# Substitutions in an antibody Fv modelled against a Tolumonas heavy metal transport/detoxification protein

The starting design was an antibody Fv that lay across the helices of its target, a heavy metal transport/detoxification protein from Tolumonas. All structures and binding effects described here were computed, not measured.

Target sequence: MTTLHVPDMTCQHCVATITKLVQQADPQAQIQIDLSQHRVAVEGKLNNAELISLLEDAGYTPAEQ

Starting design: VH: QVQLVQSGAEVKKPGASVKVSCKASGYTFTASIVNWVRQAPGQGLEWMGDILPKFGSAQYDKKFQGRVTMTRDTSISTAYMELSRLRSDDTAVYYCARLDYIGGGEGEVLVWGQGTTVTVSS VL: DIQMTQSPSFLSASVGDRVTITCRASQGISYYFAWYQQKPEKAPKRLIYAVDILASGVPSRFSGSGSGTEFTLTISSLQPEDFATYYCQQDSPTTSTFGQGTKLEIK

A model of the two together, with the target as the first chain:
Amino acid sequence: MTTLHVPDMTCQHCVATITKLVQQADPQAQIQIDLSQHRVAVEGKLNNAELISLLEDAGYTPAEQ
Amino acid sequence: QVQLVQSGAEVKKPGASVKVSCKASGYTFTASIVNWVRQAPGQGLEWMGDILPKFGSAQYDKKFQGRVTMTRDTSISTAYMELSRLRSDDTAVYYCARLDYIGGGEGEVLVWGQGTTVTVSS
Amino acid sequence: DIQMTQSPSFLSASVGDRVTITCRASQGISYYFAWYQQKPEKAPKRLIYAVDILASGVPSRFSGSGSGTEFTLTISSLQPEDFATYYCQQDSPTTSTFGQGTKLEIK
Repeated sequence: MTTLHVPDMTCQHCVATITKLVQQADPQAQIQIDLSQHRVAVEGKLNNAELISLLEDAGYTPAEQ
Repeated sequence: QVQLVQSGAEVKKPGASVKVSCKASGYTFTASIVNWVRQAPGQGLEWMGDILPKFGSAQYDKKFQGRVTMTRDTSISTAYMELSRLRSDDTAVYYCARLDYIGGGEGEVLVWGQGTTVTVSS
Repeated sequence: DIQMTQSPSFLSASVGDRVTITCRASQGISYYFAWYQQKPEKAPKRLIYAVDILASGVPSRFSGSGSGTEFTLTISSLQPEDFATYYCQQDSPTTSTFGQGTKLEIK
């Protein structure tokens, strides 16, 4: 389980984009996003570094929690 | 500036395959999903599939499953779409495009390639 | 899979008219929704993304609204350059779907 703080995830559109990126990278991933807390939790095969790299490449600023 | 530049027009016979290239510039290629959309003459837009270049993971619309392959070469920021067993009703303009919102940076860029005309004639 | 149905398929209107195009989804849309404009022999151009956000450089006479299964594109005062075909699009983790298009002609 990786939990990330993503302060620039500010709308449902961002939630949808992040969900699509993670699920396309890992179709088996379980994703929980709390927009009000800017929090992304992912359970699956991608490790913390891979998830951070994916979101950074997409223009977000994730940080480990 | 952000661009998607596609390979040139193709004329094919039924049963052949076509591979269209889409070279990206001006943005981070690896994490921006590349979509492939086609448009037959006088018809609407038809989504074929997409690929996430970072992992090479592709997904396809059911009607193309088994005939389409989407790949990429991250070293040259290029995505590819190959359609096999061509039929006359595959005659269309094929587009690559960034159709998704890119977060964080807010300077998202809508980009369609210029289109690649594929003509399948007997 | 999600079906996207636009209404009307064809619309004839005069310069200055208020125009509304509707897109209905067969299932609720919880991810990405956009509107595109396409002129003959050109690639489509995104007008609106995330339901109601105007794309850069798009005139303010265009607006989007909606949620769930019903979405609308509105042109508040039709201009001659707005003659085009308009498409709605949804995007989800597993598929992307375009509506069949609405051809807007000047009366």

Numbering is sequential along each chain. H: and L: mark the binder's heavy and light chains, and unprefixed residues belong to the target.

CDR-H1 lay against D57 and A58, while CDR-H2 covered Q24 and a nonpolar patch formed by A25, L46 and L54. CDR-H3 reached H13 and G59, and the light chain followed the helix from H13 to Q23. Salt bridges joined H:K54 to D57, and both H:D50 and L:D91 to K20.

## 1. H:T30S

H:T30S was flagged for a large predicted affinity gain. Threonine had hydrogen-bonded to D57, whereas serine, one methyl group smaller, only grazed it. Elsewhere, H:F55 reached E50, H:Y101 reached L21 and H:G103 formed a backbone hydrogen bond with A58, while H:D50 lost its salt bridge. The benefit may therefore have come from a resettling of the interface. This variant became the working design.

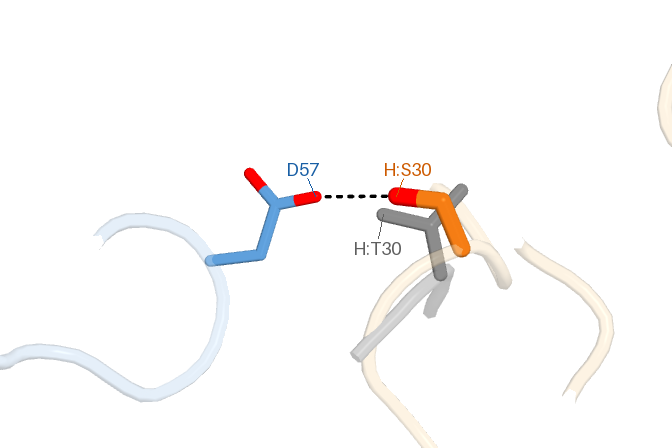
H:T30S beside D57, with the old side chain gray, the new one orange and the target residue blue. The close-ups each come from a single predicted structure, whose polar contacts are dashed; the text follows the consensus of the predictions, so the two can differ.

## 2. H:A31V + L:Y32L + L:Y49T

H:A31V + L:Y32L + L:Y49T left the modelled hold on the target much looser than the working design's. Valine added contact with A58, but leucine lost L:Y32's packing against K20 and its hydrogen bond to the A16 backbone. Framework residue L:T49 no longer held H13. Removing two tyrosines plausibly outweighed the added contact.

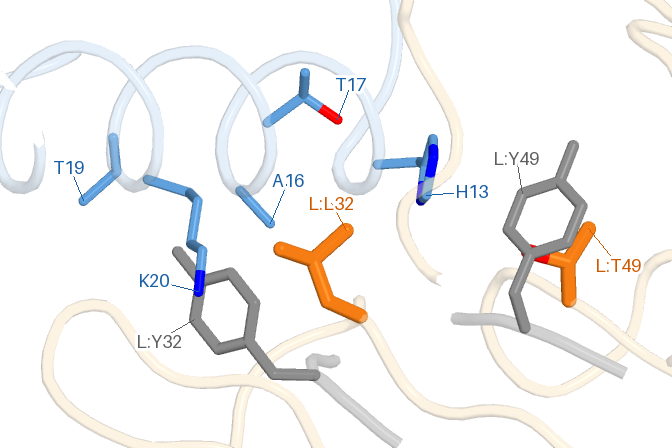
L:Y32L and L:Y49T with H13, A16, T17, T19 and K20.

## 3. L:Y49P + L:S92N

Taken together, L:Y49P + L:S92N appeared to disfavor predicted binding. Asparagine in CDR-L3 gained a backbone hydrogen bond to K20, but proline gave up the tyrosine's contact with H13 and may have strained the framework. H:Y101 also left T17 and L21.

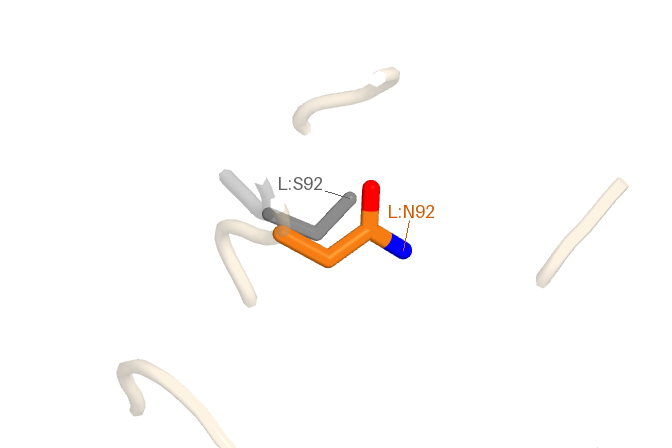
L:S92N, with no target residue near enough to be drawn.

## 4. H:D50V + H:S57T + H:I102Y

H:D50V + H:S57T + H:I102Y was flagged for a predicted affinity gain. In CDR-H2, valine gave up the aspartate's hydrogen bond to Q24, and threonine kept one of serine's two. H:Q59 moved from Q24 to P27, while H:Y102 only brushed A58 and G59. These contacts did not readily explain the gain. All three substitutions were carried forward.

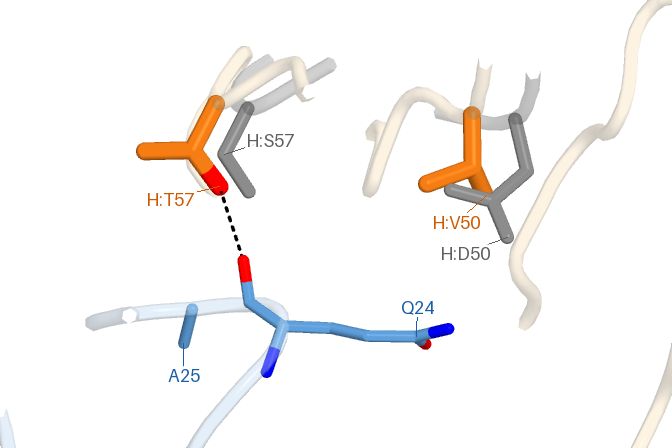
H:S57T and H:D50V with Q24 and A25.

## 5. H:Y101F

H:Y101F left the modelled hold about as it was. Phenylalanine kept this CDR-H3 position's contacts with T17, L21 and A58 and added K20, suggesting that the ring mattered more than the hydroxyl. The working design retained tyrosine.

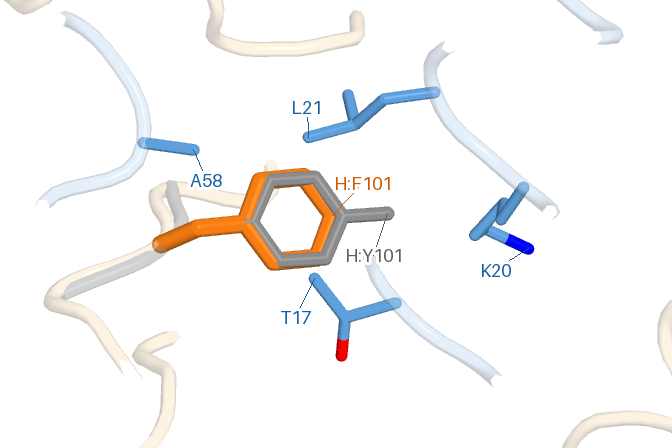
H:Y101F with T17, K20, L21 and A58.

## 6. H:F55V + H:G103S + L:S92W

As a set, H:F55V + H:G103S + L:S92W appeared to disfavor predicted binding strongly. Phenylalanine had spanned A25, L46, E50 and L54, but the shorter valine scarcely reached A25. Serine lost the glycine's backbone hydrogen bond with A58, and tryptophan found no stable partner. Uncovering the nonpolar patch was a likely cost, though it was not tested separately.

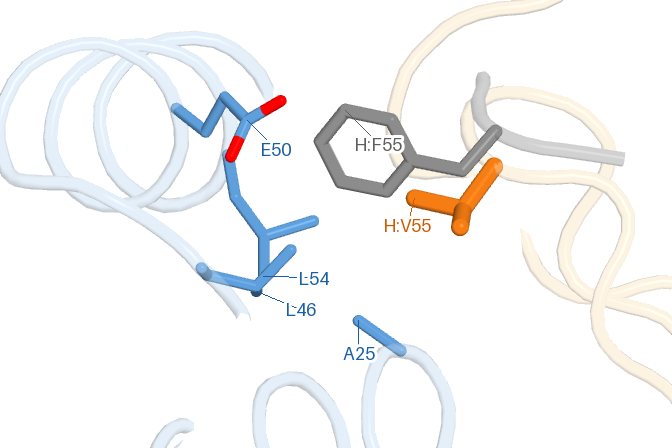
H:F55V with A25, L46, E50 and L54.

## 7. H:K54R + H:Y101Q + L:A50N

H:K54R + H:Y101Q + L:A50N was flagged for a large predicted affinity loss. Arginine preserved the D57 salt bridge but lost lysine's hydrogen bond to S53 and its contact with L54. Glutamine only grazed T17, where the tyrosine had covered T17, L21 and A58. New packing of L:N50 against H13 apparently did not compensate.

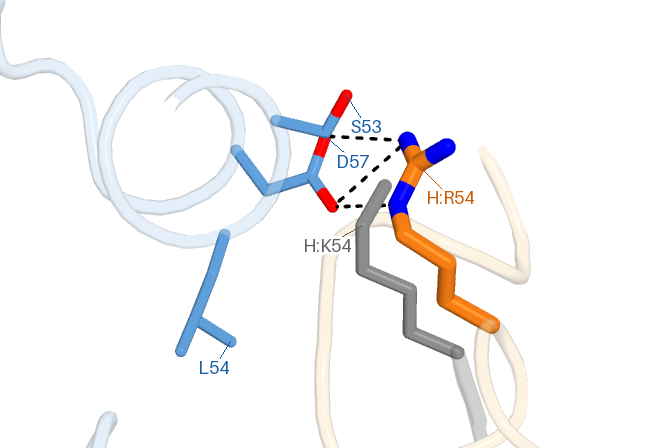
H:K54R with S53, L54 and D57.

## 8. H:L52F + L:Y49N + L:A50L

H:L52F + L:Y49N + L:A50L left the modelled hold looser. Phenylalanine added Q24 and L54 to leucine's contact with A25, but nearby H:K54 lost its packing against S53 and L54, possibly through crowding. In the light chain, L:L50 engaged H13 as L:N49 released it.

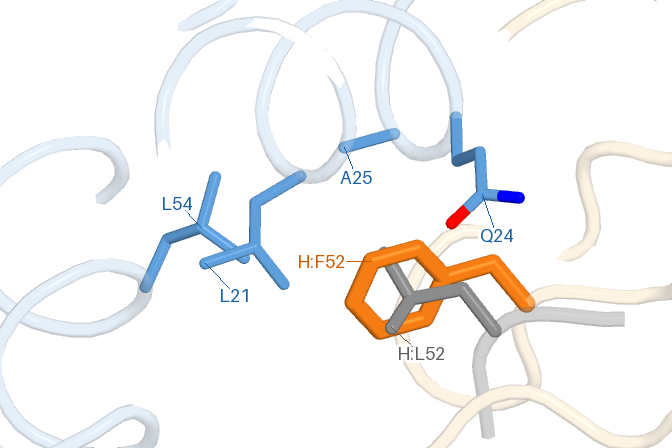
H:L52F with L21, Q24, A25 and L54.

## 9. H:V50Y + H:L52M

Taken as a pair, H:V50Y + H:L52M appeared to favor predicted binding. Tyrosine lay against Q24 and hydrogen-bonded to its backbone, bridging a gap that valine had hardly crossed. Methionine extended leucine's A25 contact to Q24 and L54, as phenylalanine had, but its flexible chain may have fitted more easily. H:T57 shifted its hydrogen bond to the A25 backbone and met P27. Both substitutions entered the working design.

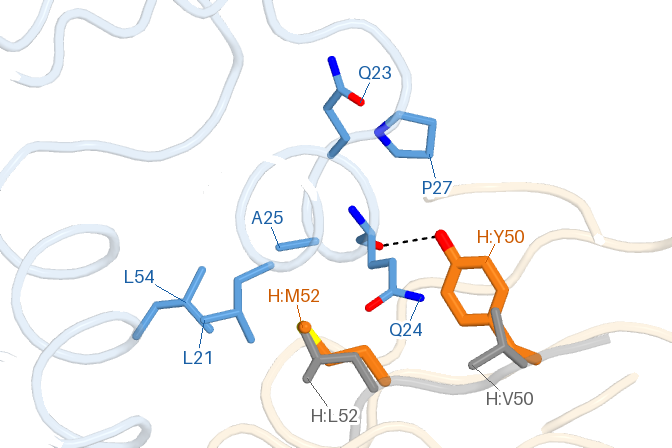
H:L52M and H:V50Y with L21, Q23, Q24, A25, P27 and L54.

## 10. H:I33H + H:Y101E

H:I33H + H:Y101E was flagged for a large predicted affinity loss. Histidine in CDR-H1 added a hydrogen bond to Q24, but H:Y50 lost its own. Glutamate gave up the ring's packing against T17 and L21. Like glutamine, it was probably too polar for a site beside leucine.

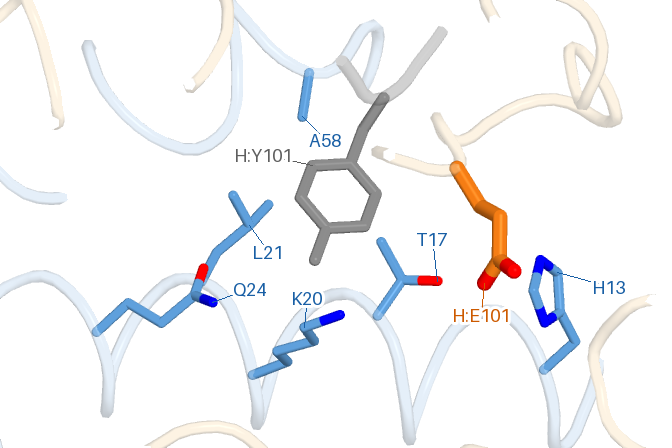
H:Y101E with H13, T17, K20, L21, Q24 and A58.

## 11. L:P93A

L:P93A left the modelled hold looser. Alanine still touched K20 and Q23, but the backbone hydrogen bond to Q24 disappeared, the binder shifted, and H:A31 left D57 and A58. Proline's rigidity may have kept CDR-L3 in a shape that supported the whole pose.

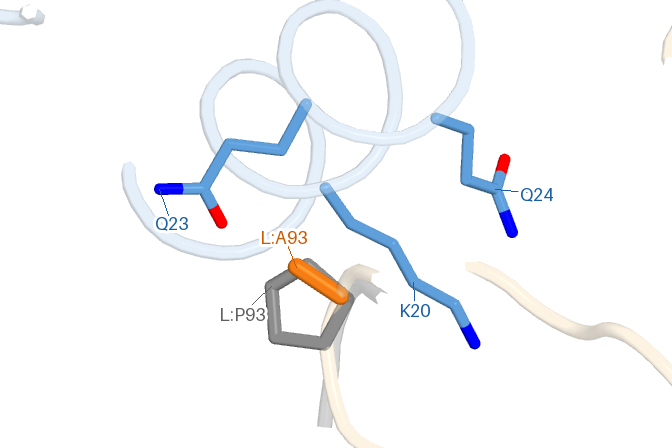
L:P93A with K20, Q23 and Q24.

## 12. H:Y50D + L:Y31F + L:Y32W

In combination, H:Y50D + L:Y31F + L:Y32W appeared to disfavor predicted binding strongly. Aspartate formed a salt bridge with K20 and a hydrogen bond to Q24 but lacked the tyrosine's packing. In CDR-L1, phenylalanine stayed against A16, whereas tryptophan, perhaps too bulky, lost the contacts L:Y32 had made with A16 and K20.

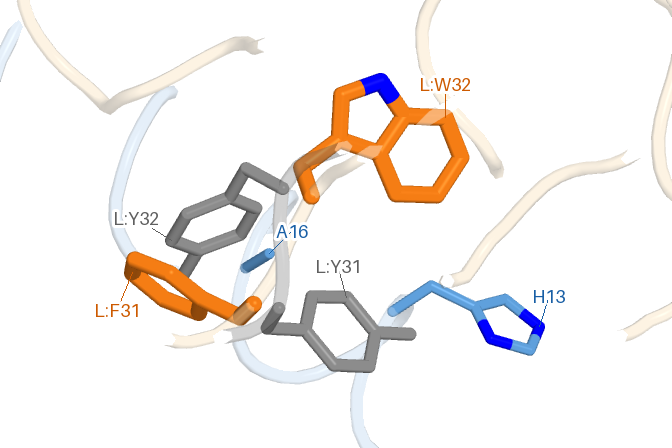
L:Y32W and L:Y31F with H13 and A16, the old binder superimposed on the new pose.

## 13. L:T94I

L:T94I was flagged as making little difference to predicted affinity. Isoleucine kept the CDR-L3 contact with P27 and added Q23, so the position seemed tolerant of a larger, nonpolar side chain. Threonine was retained.

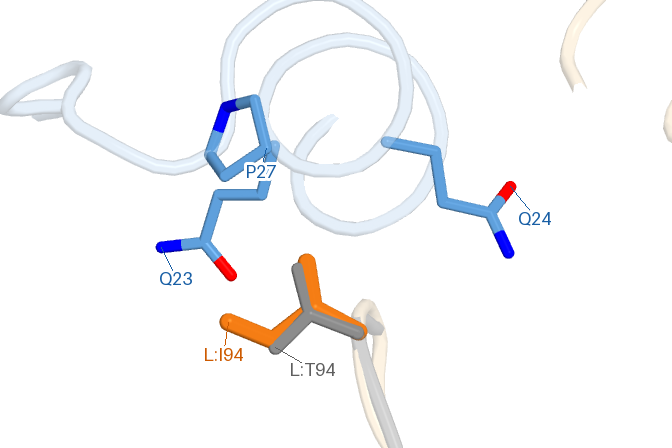
L:T94I with Q23, Q24 and P27.

## 14. L:I53R

L:I53R left the modelled hold essentially unchanged. Arginine in CDR-L2 rested against H13 as isoleucine had, its long side chain presumably offering a comparable surface. The substitution was not adopted.

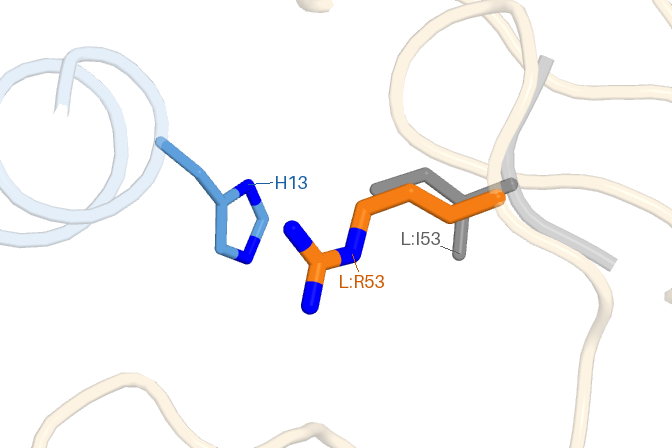
L:I53R beside H13.

## 15. L:I53N

Taken on its own, L:I53N appeared to disfavor predicted binding. Asparagine lost the H13 contact, and across the interface H:A31 left D57 and A58 while H:M52 left Q24. Because charged arginine was tolerated, inadequate packing was a likelier cause than polarity alone.

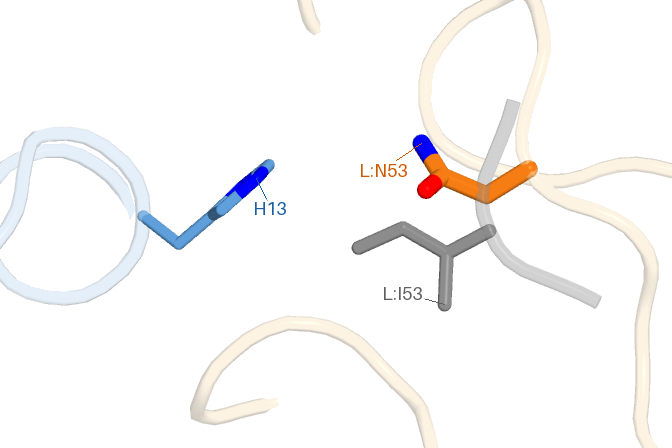
L:I53N beside H13.

## 16. H:S30T + H:T57S

H:S30T + H:T57S, which restored two starting residues, was flagged for a large predicted affinity loss. H:T30 only brushed D57, against which serine had by now settled. H:S57 lost the hydrogen bond to the A25 backbone and the packing against A25 and P27. A methyl group thus seemed useful at H:57 and, consistent with variant 1, unwelcome at H:30.

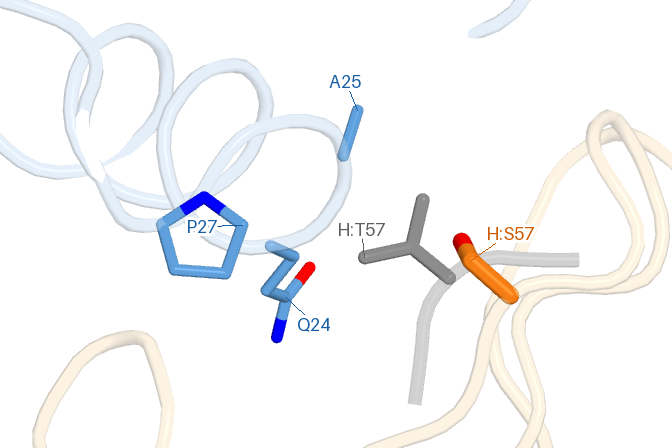
H:T57S with Q24, A25 and P27.

## 17. H:Y50D + H:Y101F

H:Y50D + H:Y101F left the modelled hold much looser. Aspartate again traded packing against Q24 for a K20 salt bridge, and H:T57 and H:Q59 lost P27. Phenylalanine moved from L21 toward H13. Since H:Y101F alone had been roughly neutral in an earlier working design, H:Y50D was the likelier cause.

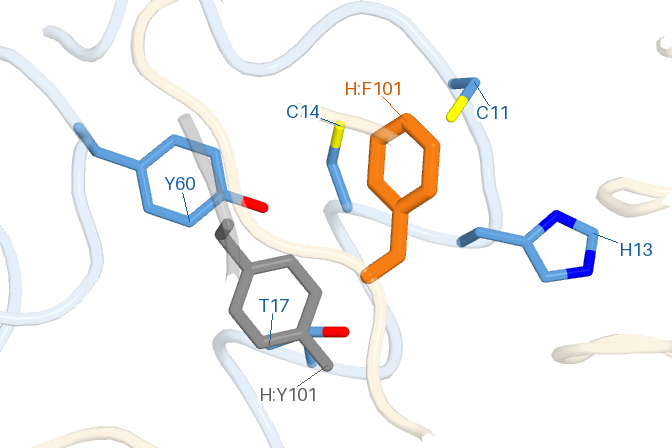
H:Y101F with C11, H13, C14, T17 and Y60, the old binder superimposed on the new pose.

## Final design

Variant 9 was the best overall, differing from the start by H:T30S + H:D50Y + H:L52M + H:S57T + H:I102Y. It was predicted to bind far better than the starting design, and its interface was modelled with confidence.

Final sequence: VH: QVQLVQSGAEVKKPGASVKVSCKASGYTFSASIVNWVRQAPGQGLEWMGYIMPKFGTAQYDKKFQGRVTMTRDTSISTAYMELSRLRSDDTAVYYCARLDYYGGGEGEVLVWGQGTTVTVSS VL: DIQMTQSPSFLSASVGDRVTITCRASQGISYYFAWYQQKPEKAPKRLIYAVDILASGVPSRFSGSGSGTEFTLTISSLQPEDFATYYCQQDSPTTSTFGQGTKLEIK

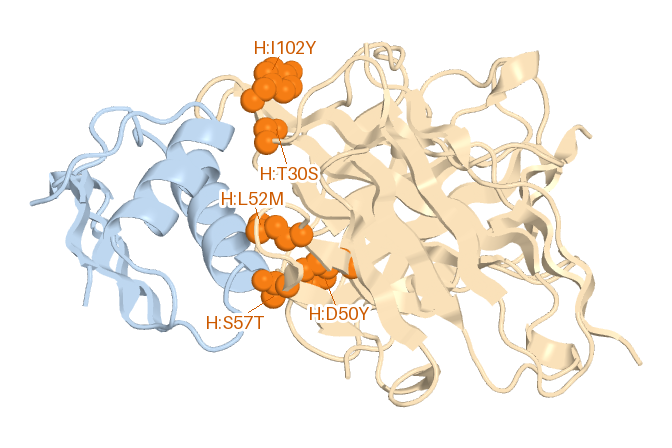
The final complex, with the target pale blue, the binder pale orange and side chains that differ from the start as orange spheres.

## What the predictions favor

The predictions favored close coverage of Q24, A25, P27 and L54 by CDR-H2. This came from a tyrosine at H:50 that both packed and hydrogen-bonded, a flexible methionine at H:52, an aromatic ring at H:55 and threonine at H:57. Beside D57, they favored a small serine at H:30, with H:K54 supplying the salt bridge, and an aromatic ring at H:101 suited T17 and L21. In the light chain, the preferred arrangement kept tyrosine at L:32, proline at L:93 and a side chain at L:53 able to rest against H13.

The models argued against glutamine or glutamate at H:101, a smaller residue at H:55 and replacement of L:Y32 or L:Y49, although each was tested only in combination. Extra charge pairing was no substitute for fit, since every variant that gained a heavy-chain salt bridge to K20 also lost packing elsewhere and was predicted to bind less well.